Q: The target is a DUF4262 domain-containing protein from Fulvivirga.

Target sequence: MTSEEKIVSDIKSYGWHIISVFEGSESYQFSYTIGLYRTYNVPELVISGLPREISCSILSHIVEDIKSGKRVGANMKSADYIEGYSCYFGLVDKPKYAEYFGKALWYYNGDNFPMLQCVWPNSDNLFPWETKMVFNQDILFNN

Starting nanobody, numbered sequentially like the target: QVQLQESGGGLVQPGGSLRLSCAASGTISRNDIMGWYRQAPGKERELVASIAGDDLISYAESVEGRFTISRDNVKNTLYLQMNSLKPEDTAMYYCRDYMRDSWGQGTQVTVSS

Structure prediction before any mutation:
């Protein structure tokens, strides 16, 4: 079964699918969703810089909240997804799509879908733009 | 500022066991996302195991079933129990706290007859 066939199958069966991409020379590892926009009329989600299984767990929790009627949108913060820490949701810039989200571009036949990045903070609850601490997390929007 | 210090490495025969420790110089939240990495000479650093909270644990396929990650939040220490060691496990092992971008200095594990 091809990866494309699995994406389509998962979206039909479960409403959404997660892609995880290994760290490259120019990007940290990341995981993103495909299908949330089609199934629930909400943005897709991406997390950069965390291990695959942890990213998948966080994304799944966000999706369960969305299914229960909770709104997740741009410029929001939430302390629900990493205990003791606030995550920030930023709207991903469309120019980033070609480099990062090839399978989503394929599935939607273009870039006409929104993507939110779930940004995790440092131990002081500061985001990458609030500190000089080096984060191994790509930021896919201007803040 | 919290510092991380690995220990427990050494020379061991194939099939042997080692337990690595990563001690923190201060308090680390039990909710911090942490992991063990390794790097063999001439290779890229790779994630071996990770832990978030008490029950979200993952392993690289090459070590699953042989390695166990755990932590003691009272001692602020992360552990890696390594069993059934193979020569390909030879590497410098590093612990990491993602929320602090903190790395230890590493501890060498050498598996050789």
């Amino acid at each position: 079964m091809t990866s494309e066939e699995k994406i389509v199958s998962d979206i039909k069966s479960y409403g959404w699918h997660i892609i995880s991409v290994f760290e490259g020379s120019e990007s940290y590892q990341f995981s993103y969703t495909i299908g949330l926009y089609r199934t629930y009329n909400v943005p897709e989600l991406v997390i950069s810089g965390l291990p695959r299984e942890i990213s998948c767990s966080i994304l799944s929790h966000i999706v369960e909240d969305i299914k229960s009627g909770k709104r997740v949108g741009a410029n929001m913060k939430s302390a629900d997804y990493i205990e003791g820490y606030s995550c920030y949701f930023g709207l991903v810039d469309k120019p980033k799509y070609a480099e990062y989200f090839g399978k989503a571009l394929w599935y939607y036949n273009g870039d006409n879908f929104p993507m939110l990045q779930c940004v995790w903070p440092n131990s002081d609850n500061l985001f990458p733009w609030e500190t000089k601490m080096v984060f191994n997390q790509d930021i896919l929007f201007n803040n | 500022q919290v510092q991380l210090q690995e220990s427990g490495g050494g020379l061991v025969q194939p099939g042997g066991s080692l337990r690595l420790s990563c001690a923190a110089s201060g308090t680390i939240s039990r909710n911090d996302i942490m992991g063990w990495y390794r790097q063999a000479p001439g290779k890229e650093r790779e994630l071996v195991a990770s832990i978030a909270g008490d029950d979200l644990i993952s392993y690289a396929e090459s070590v699953e079933g042989r390695f166990t990650i755990s932590r003691d939040n009272v001692k602020n220490t992360l552990y890696l129990q390594m069993n059934s060691l193979k020569p390909e496990d030879t590497a410098m092992y590093y612990c990491r706290d993602y929320m602090r971008d903190s790395w230890g200095q590493g501890t060498q594990v050498t598996v050789s007859s």

A: All the structures and outcomes discussed here are computed predictions rather than measurements.

Q: What does the binder mutation R100L do?

A: It ranks better and becomes the current lead. Arginine and leucine at this CDR3 position both rest against target S123, so the contacts don't explain the gain.

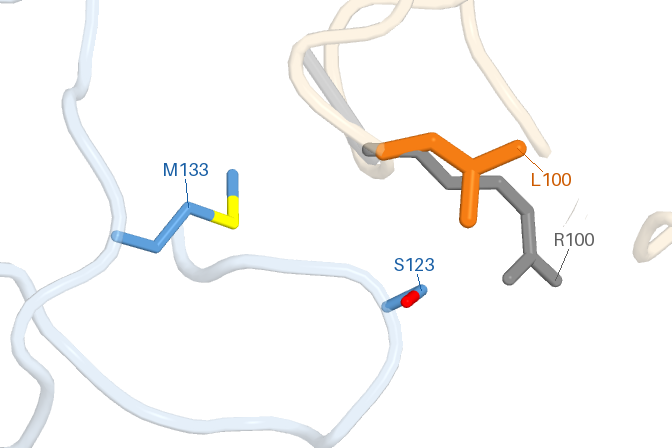
R100L beside target S123 and M133, with the old side chain gray, the new one orange and target residues blue. The close-ups each come from a single predicted structure, whose polar contacts are dashed; the discussion ignores those that don't recur across predictions.

Q: How about I33R/A52H/D101M, one mutation in each CDR?

A: That is a large predicted loss, and no reliable pose emerges. In the lead, binder I33 sits against target L50 and I54, A52 against target I54, and D101 against target M133. Bulky polar groups may suit the greasy L50 and I54 patch poorly, though no mutation is isolated.

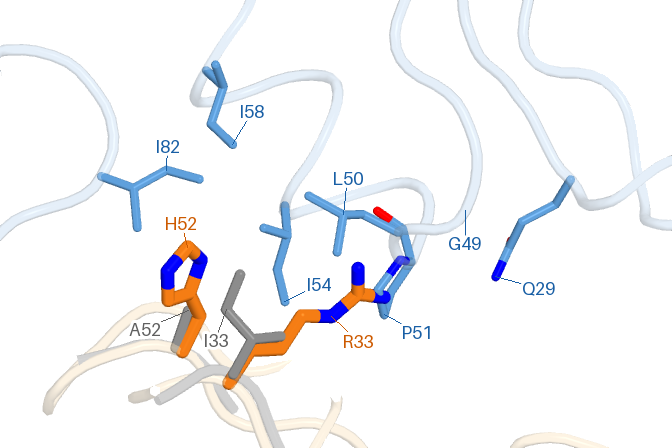
I33R/A52H laid onto the earlier design's pose, near target L50, P51 and I54.

Q: And N31Y/I51N/R96Y?

A: Predicted affinity is lower, so the lead stays. In CDR1, Y31 trades a hydrogen bond to the target's E83 backbone for packing along E83, G84 and Y85. In CDR3, Y96 hydrogen-bonds to target N136, where arginine only packed. Position 51 in CDR2 loses its faint touch on target I54, and binder M99 leaves target I82.

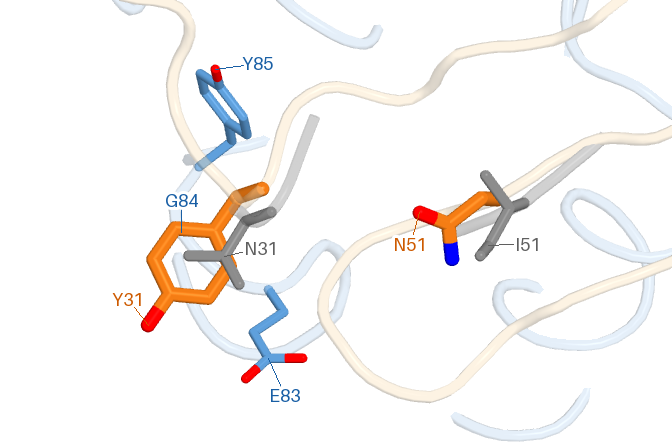
N31Y/I51N with target E83, G84 and Y85.

Q: What happens with N31Y/R96Y/D101N?

A: Computed binding goes up, and all three carry forward. The tyrosines repeat their previous contacts, while N101 exchanges packing on target M133 for hydrogen bonds to N136 and the V134 backbone. Binder S29 and D32 gain hydrogen bonds to target Y85 and S123 respectively, although binder D54 nears the like-charged target E83. The reversal from the previous trial could reflect adding N101, keeping I51, or both.

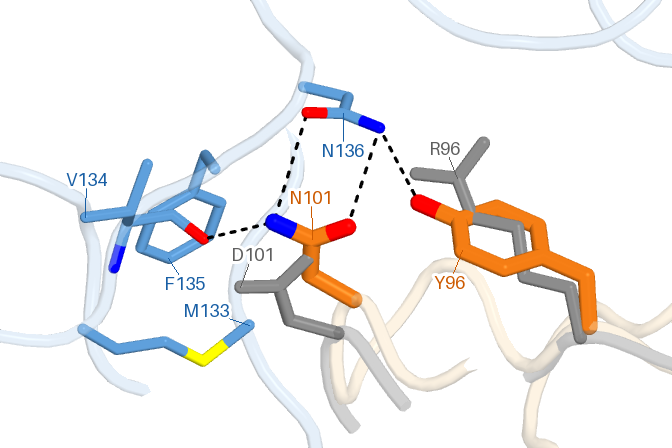
R96Y/D101N with target M133, V134, F135 and N136.

Q: How does N101H compare?

A: It ranks worse than the current lead. Histidine lies against target W120, M133, F135 and N136 and bonds to the N136 backbone, but drops the bond to V134. Binder S29 and D32 lose their hydrogen bonds too, and Y31 comes off target Y85. The smaller amide apparently fits better.

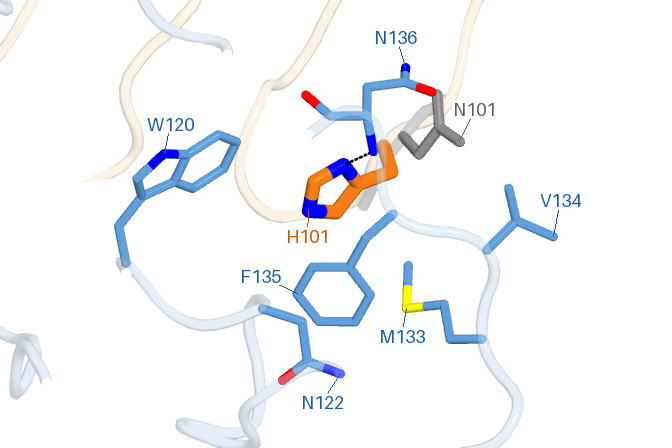
N101H among target W120, M133, V134, F135 and N136.

Q: What about R30K in CDR1?

A: The ranking is essentially unchanged, and the lead keeps arginine. R30 forms a salt bridge with target E83 in the starting design, but by now neither it nor lysine holds a lasting contact.

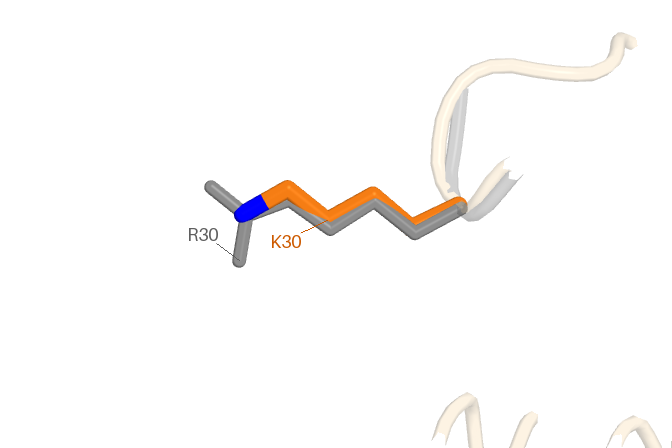
R30K, with no target residue close enough to draw.

Q: Where does Y31W/D32S/L100Y land?

A: It ranks far worse. Tryptophan only grazes target Y85, whereas tyrosine covers E83 through Y85. Serine gives up aspartate's hydrogen bonds to target Y85 and S123, perhaps for lack of reach and charge. Binder position 100 still meets target S123, which suggests the trouble lies in CDR1.

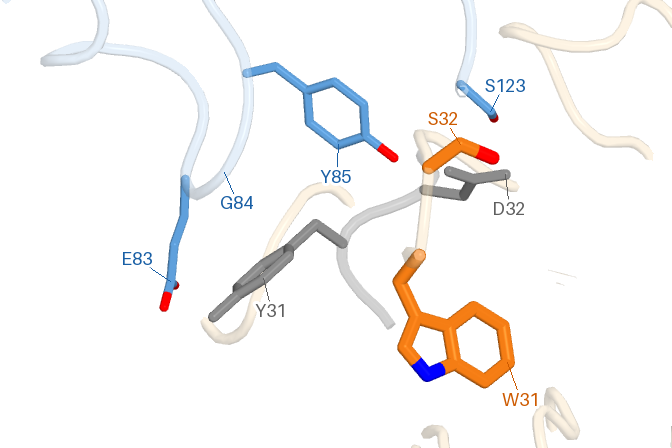
Y31W/D32S with target E83, G84, Y85 and S123.

Q: What comes of S29G/R30K/D54E?

A: A predicted gain, making this the current lead. Binder G29 loses serine's hydrogen bond to target Y85, and K30 has no stable partner. In CDR2, E54 adds a backbone hydrogen bond to target E83, though their negative charges remain close. Since R30K alone is neutral, the benefit probably comes from one or both of the others.

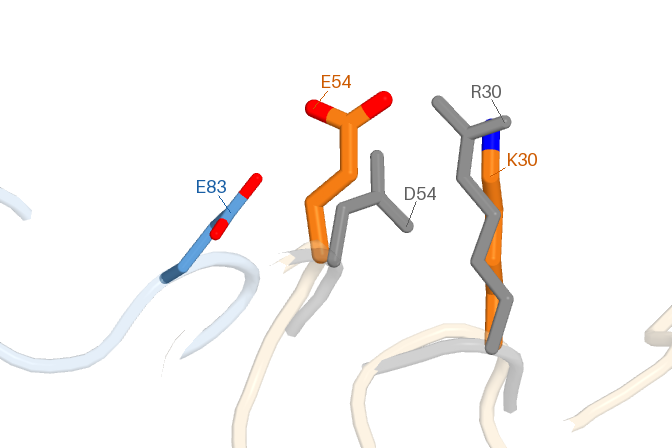
R30K/D54E with target E83.

Q: And L100I?

A: Predicted affinity is about level, so leucine stays. Isoleucine just brushes target S123 and M133, and binder D32 loses its bond to S123, yet the ranking doesn't reflect these thinner contacts.

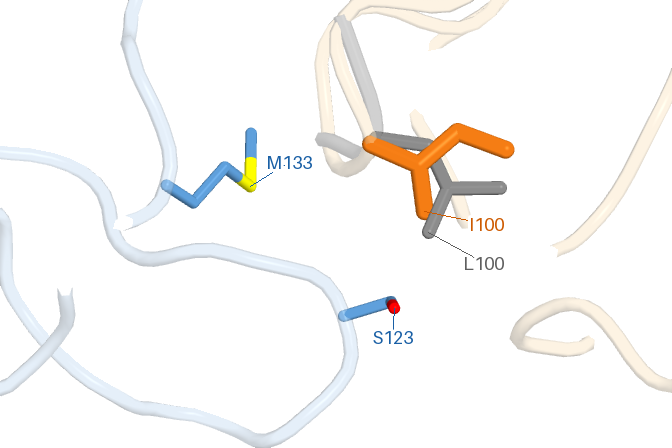
L100I beside target S123 and M133.

Q: How does I51F/Y96H/M99T fare?

A: Computed binding goes down sharply, with no dependable pose. Binder I51 hardly meets the target in the lead, but Y96 bonds to target N136, and M99 in CDR3 nestles among target Y85, W120, N122 and S123. Short, branched threonine plausibly cannot fill that space, although the other mutations may contribute.

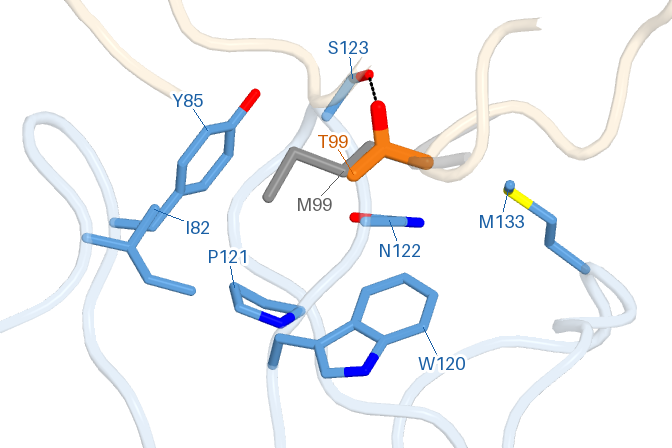
M99T among target Y85, W120, N122 and S123.

Q: What does G53A/I57T/M99Q give?

A: This variant is expected to be a much weaker binder. Glutamine keeps methionine's contacts and adds a hydrogen bond to the target's P121 backbone, but burying an amide beside aromatic rings may be costly. In CDR2, A53 presses on target E83, binder E54 loses its bond there, and position 57 stays out of contact. Crowding at position 53 is therefore another possible cause.

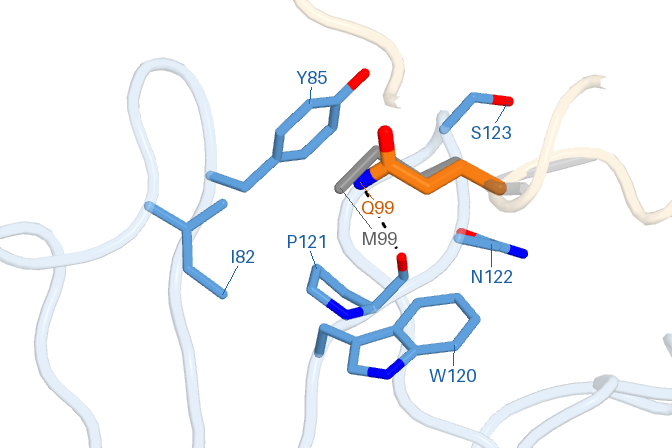
M99Q with target Y85, W120, P121 and S123.

Q: What about the trial with Y31F/S58A/Y96D?

A: It is a large predicted loss. The lead's Y31 lies on target E83 and G84, its CDR2 residue S58 on E53, and its Y96 bonds to N136. The variant docks differently: F31 meets target N112, A58 skims N41, and D96 forms a salt bridge with target R71. Together, the mutations seem to undermine the original pose.

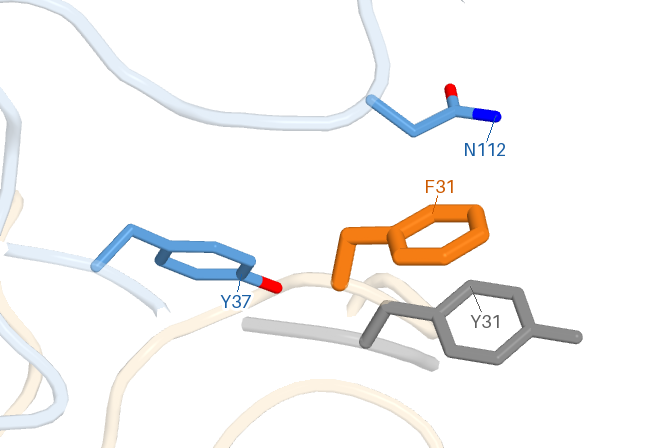
Y31F near target Y37 and N112, with the old binder laid onto the variant's pose.

Q: And G29D/Y31T/I33N, all in CDR1?

A: Predicted affinity is far lower, and the placement is too uncertain to assign contacts. Binder G29 touches the target only lightly in the lead, so a likelier cause is losing the Y31 ring from target E83 and G84, or hydrophobic I33 from target L50 and I54.

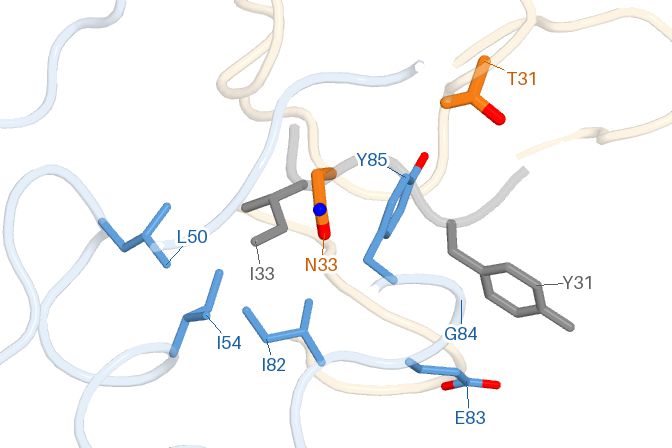
Y31T/I33N laid onto the earlier design's pose, near target L50, I54, E83 and G84.

Q: What is the outcome for G29S/G53Q/N101R?

A: It ranks far worse. Binder R101 keeps the bond to the target's V134 backbone and leans on V134 and F135, but loses N136. Binder S29 and Q53 make only glancing contact. Although binder M99 gains target I82, D32 loses its bond to target S123 and E54 parts from target E83. The longer side chains may displace the loops.

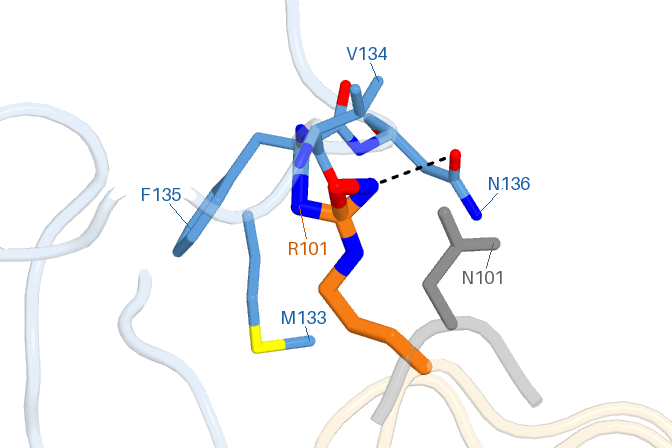
N101R with target M133, V134, F135 and N136.

Q: What does Y98I do in CDR3?

A: Computed binding goes down, so tyrosine stays. Both side chains contact target L50, P51 and W120. The broad ring presumably covers them better, but the contacts alone don't show why.

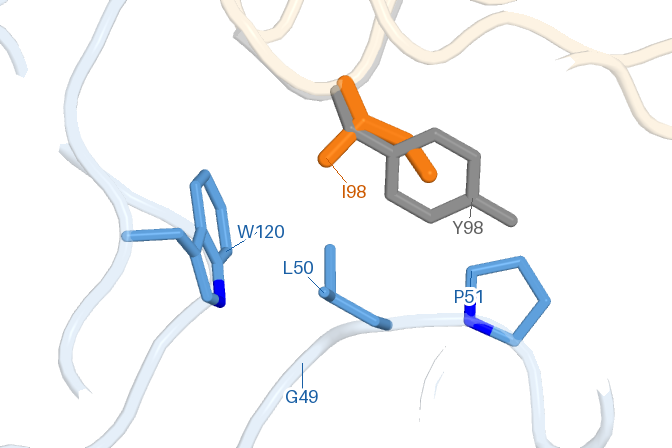
Y98I against target G49, L50, P51 and W120.

Q: Which design comes out best overall?

A: The current lead, carrying S29G/R30K/N31Y/D54E/R96Y/R100L/D101N. It ranks far better than the start, and its interface is predicted with confidence.

Final sequence: QVQLQESGGGLVQPGGSLRLSCAASGTIGKYDIMGWYRQAPGKERELVASIAGEDLISYAESVEGRFTISRDNVKNTLYLQMNSLKPEDTAMYYCYDYMLNSWGQGTQVTVSS

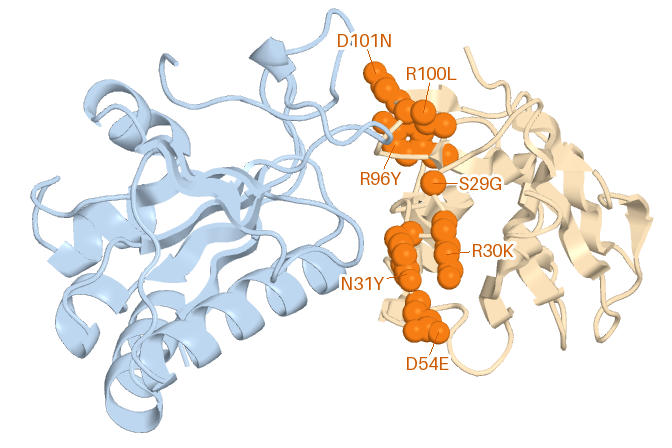
The whole final complex, with the target pale blue, the binder pale orange and side chains that differ from the start as orange spheres.

Q: What does this target want from a binder?

A: The predictions favor hydrophobic cover for target L50, P51, I54 and W120, supplied by binder I33, L47, A52, L56, Y98 and M99, whose backbone also bonds to target S123. Around that core, they favor binder Y31 lying on target E83 and G84, D32 bonding to target Y85 and S123, the E54 backbone bonding to target E83, and Y96 and N101 bonding to target N136.

Single mutations give the firmest guidance for the binder: tyrosine over isoleucine at 98, asparagine over histidine at 101, and leucine over arginine at 100, where isoleucine does about as well. Combined mutations argue more tentatively against polar replacements at 33 and 99, enlarging G53, or replacing Y31, D32, I51 or Y96. Extra contacts alone are no guarantee of a predicted gain, especially when existing hydrogen bonds are lost.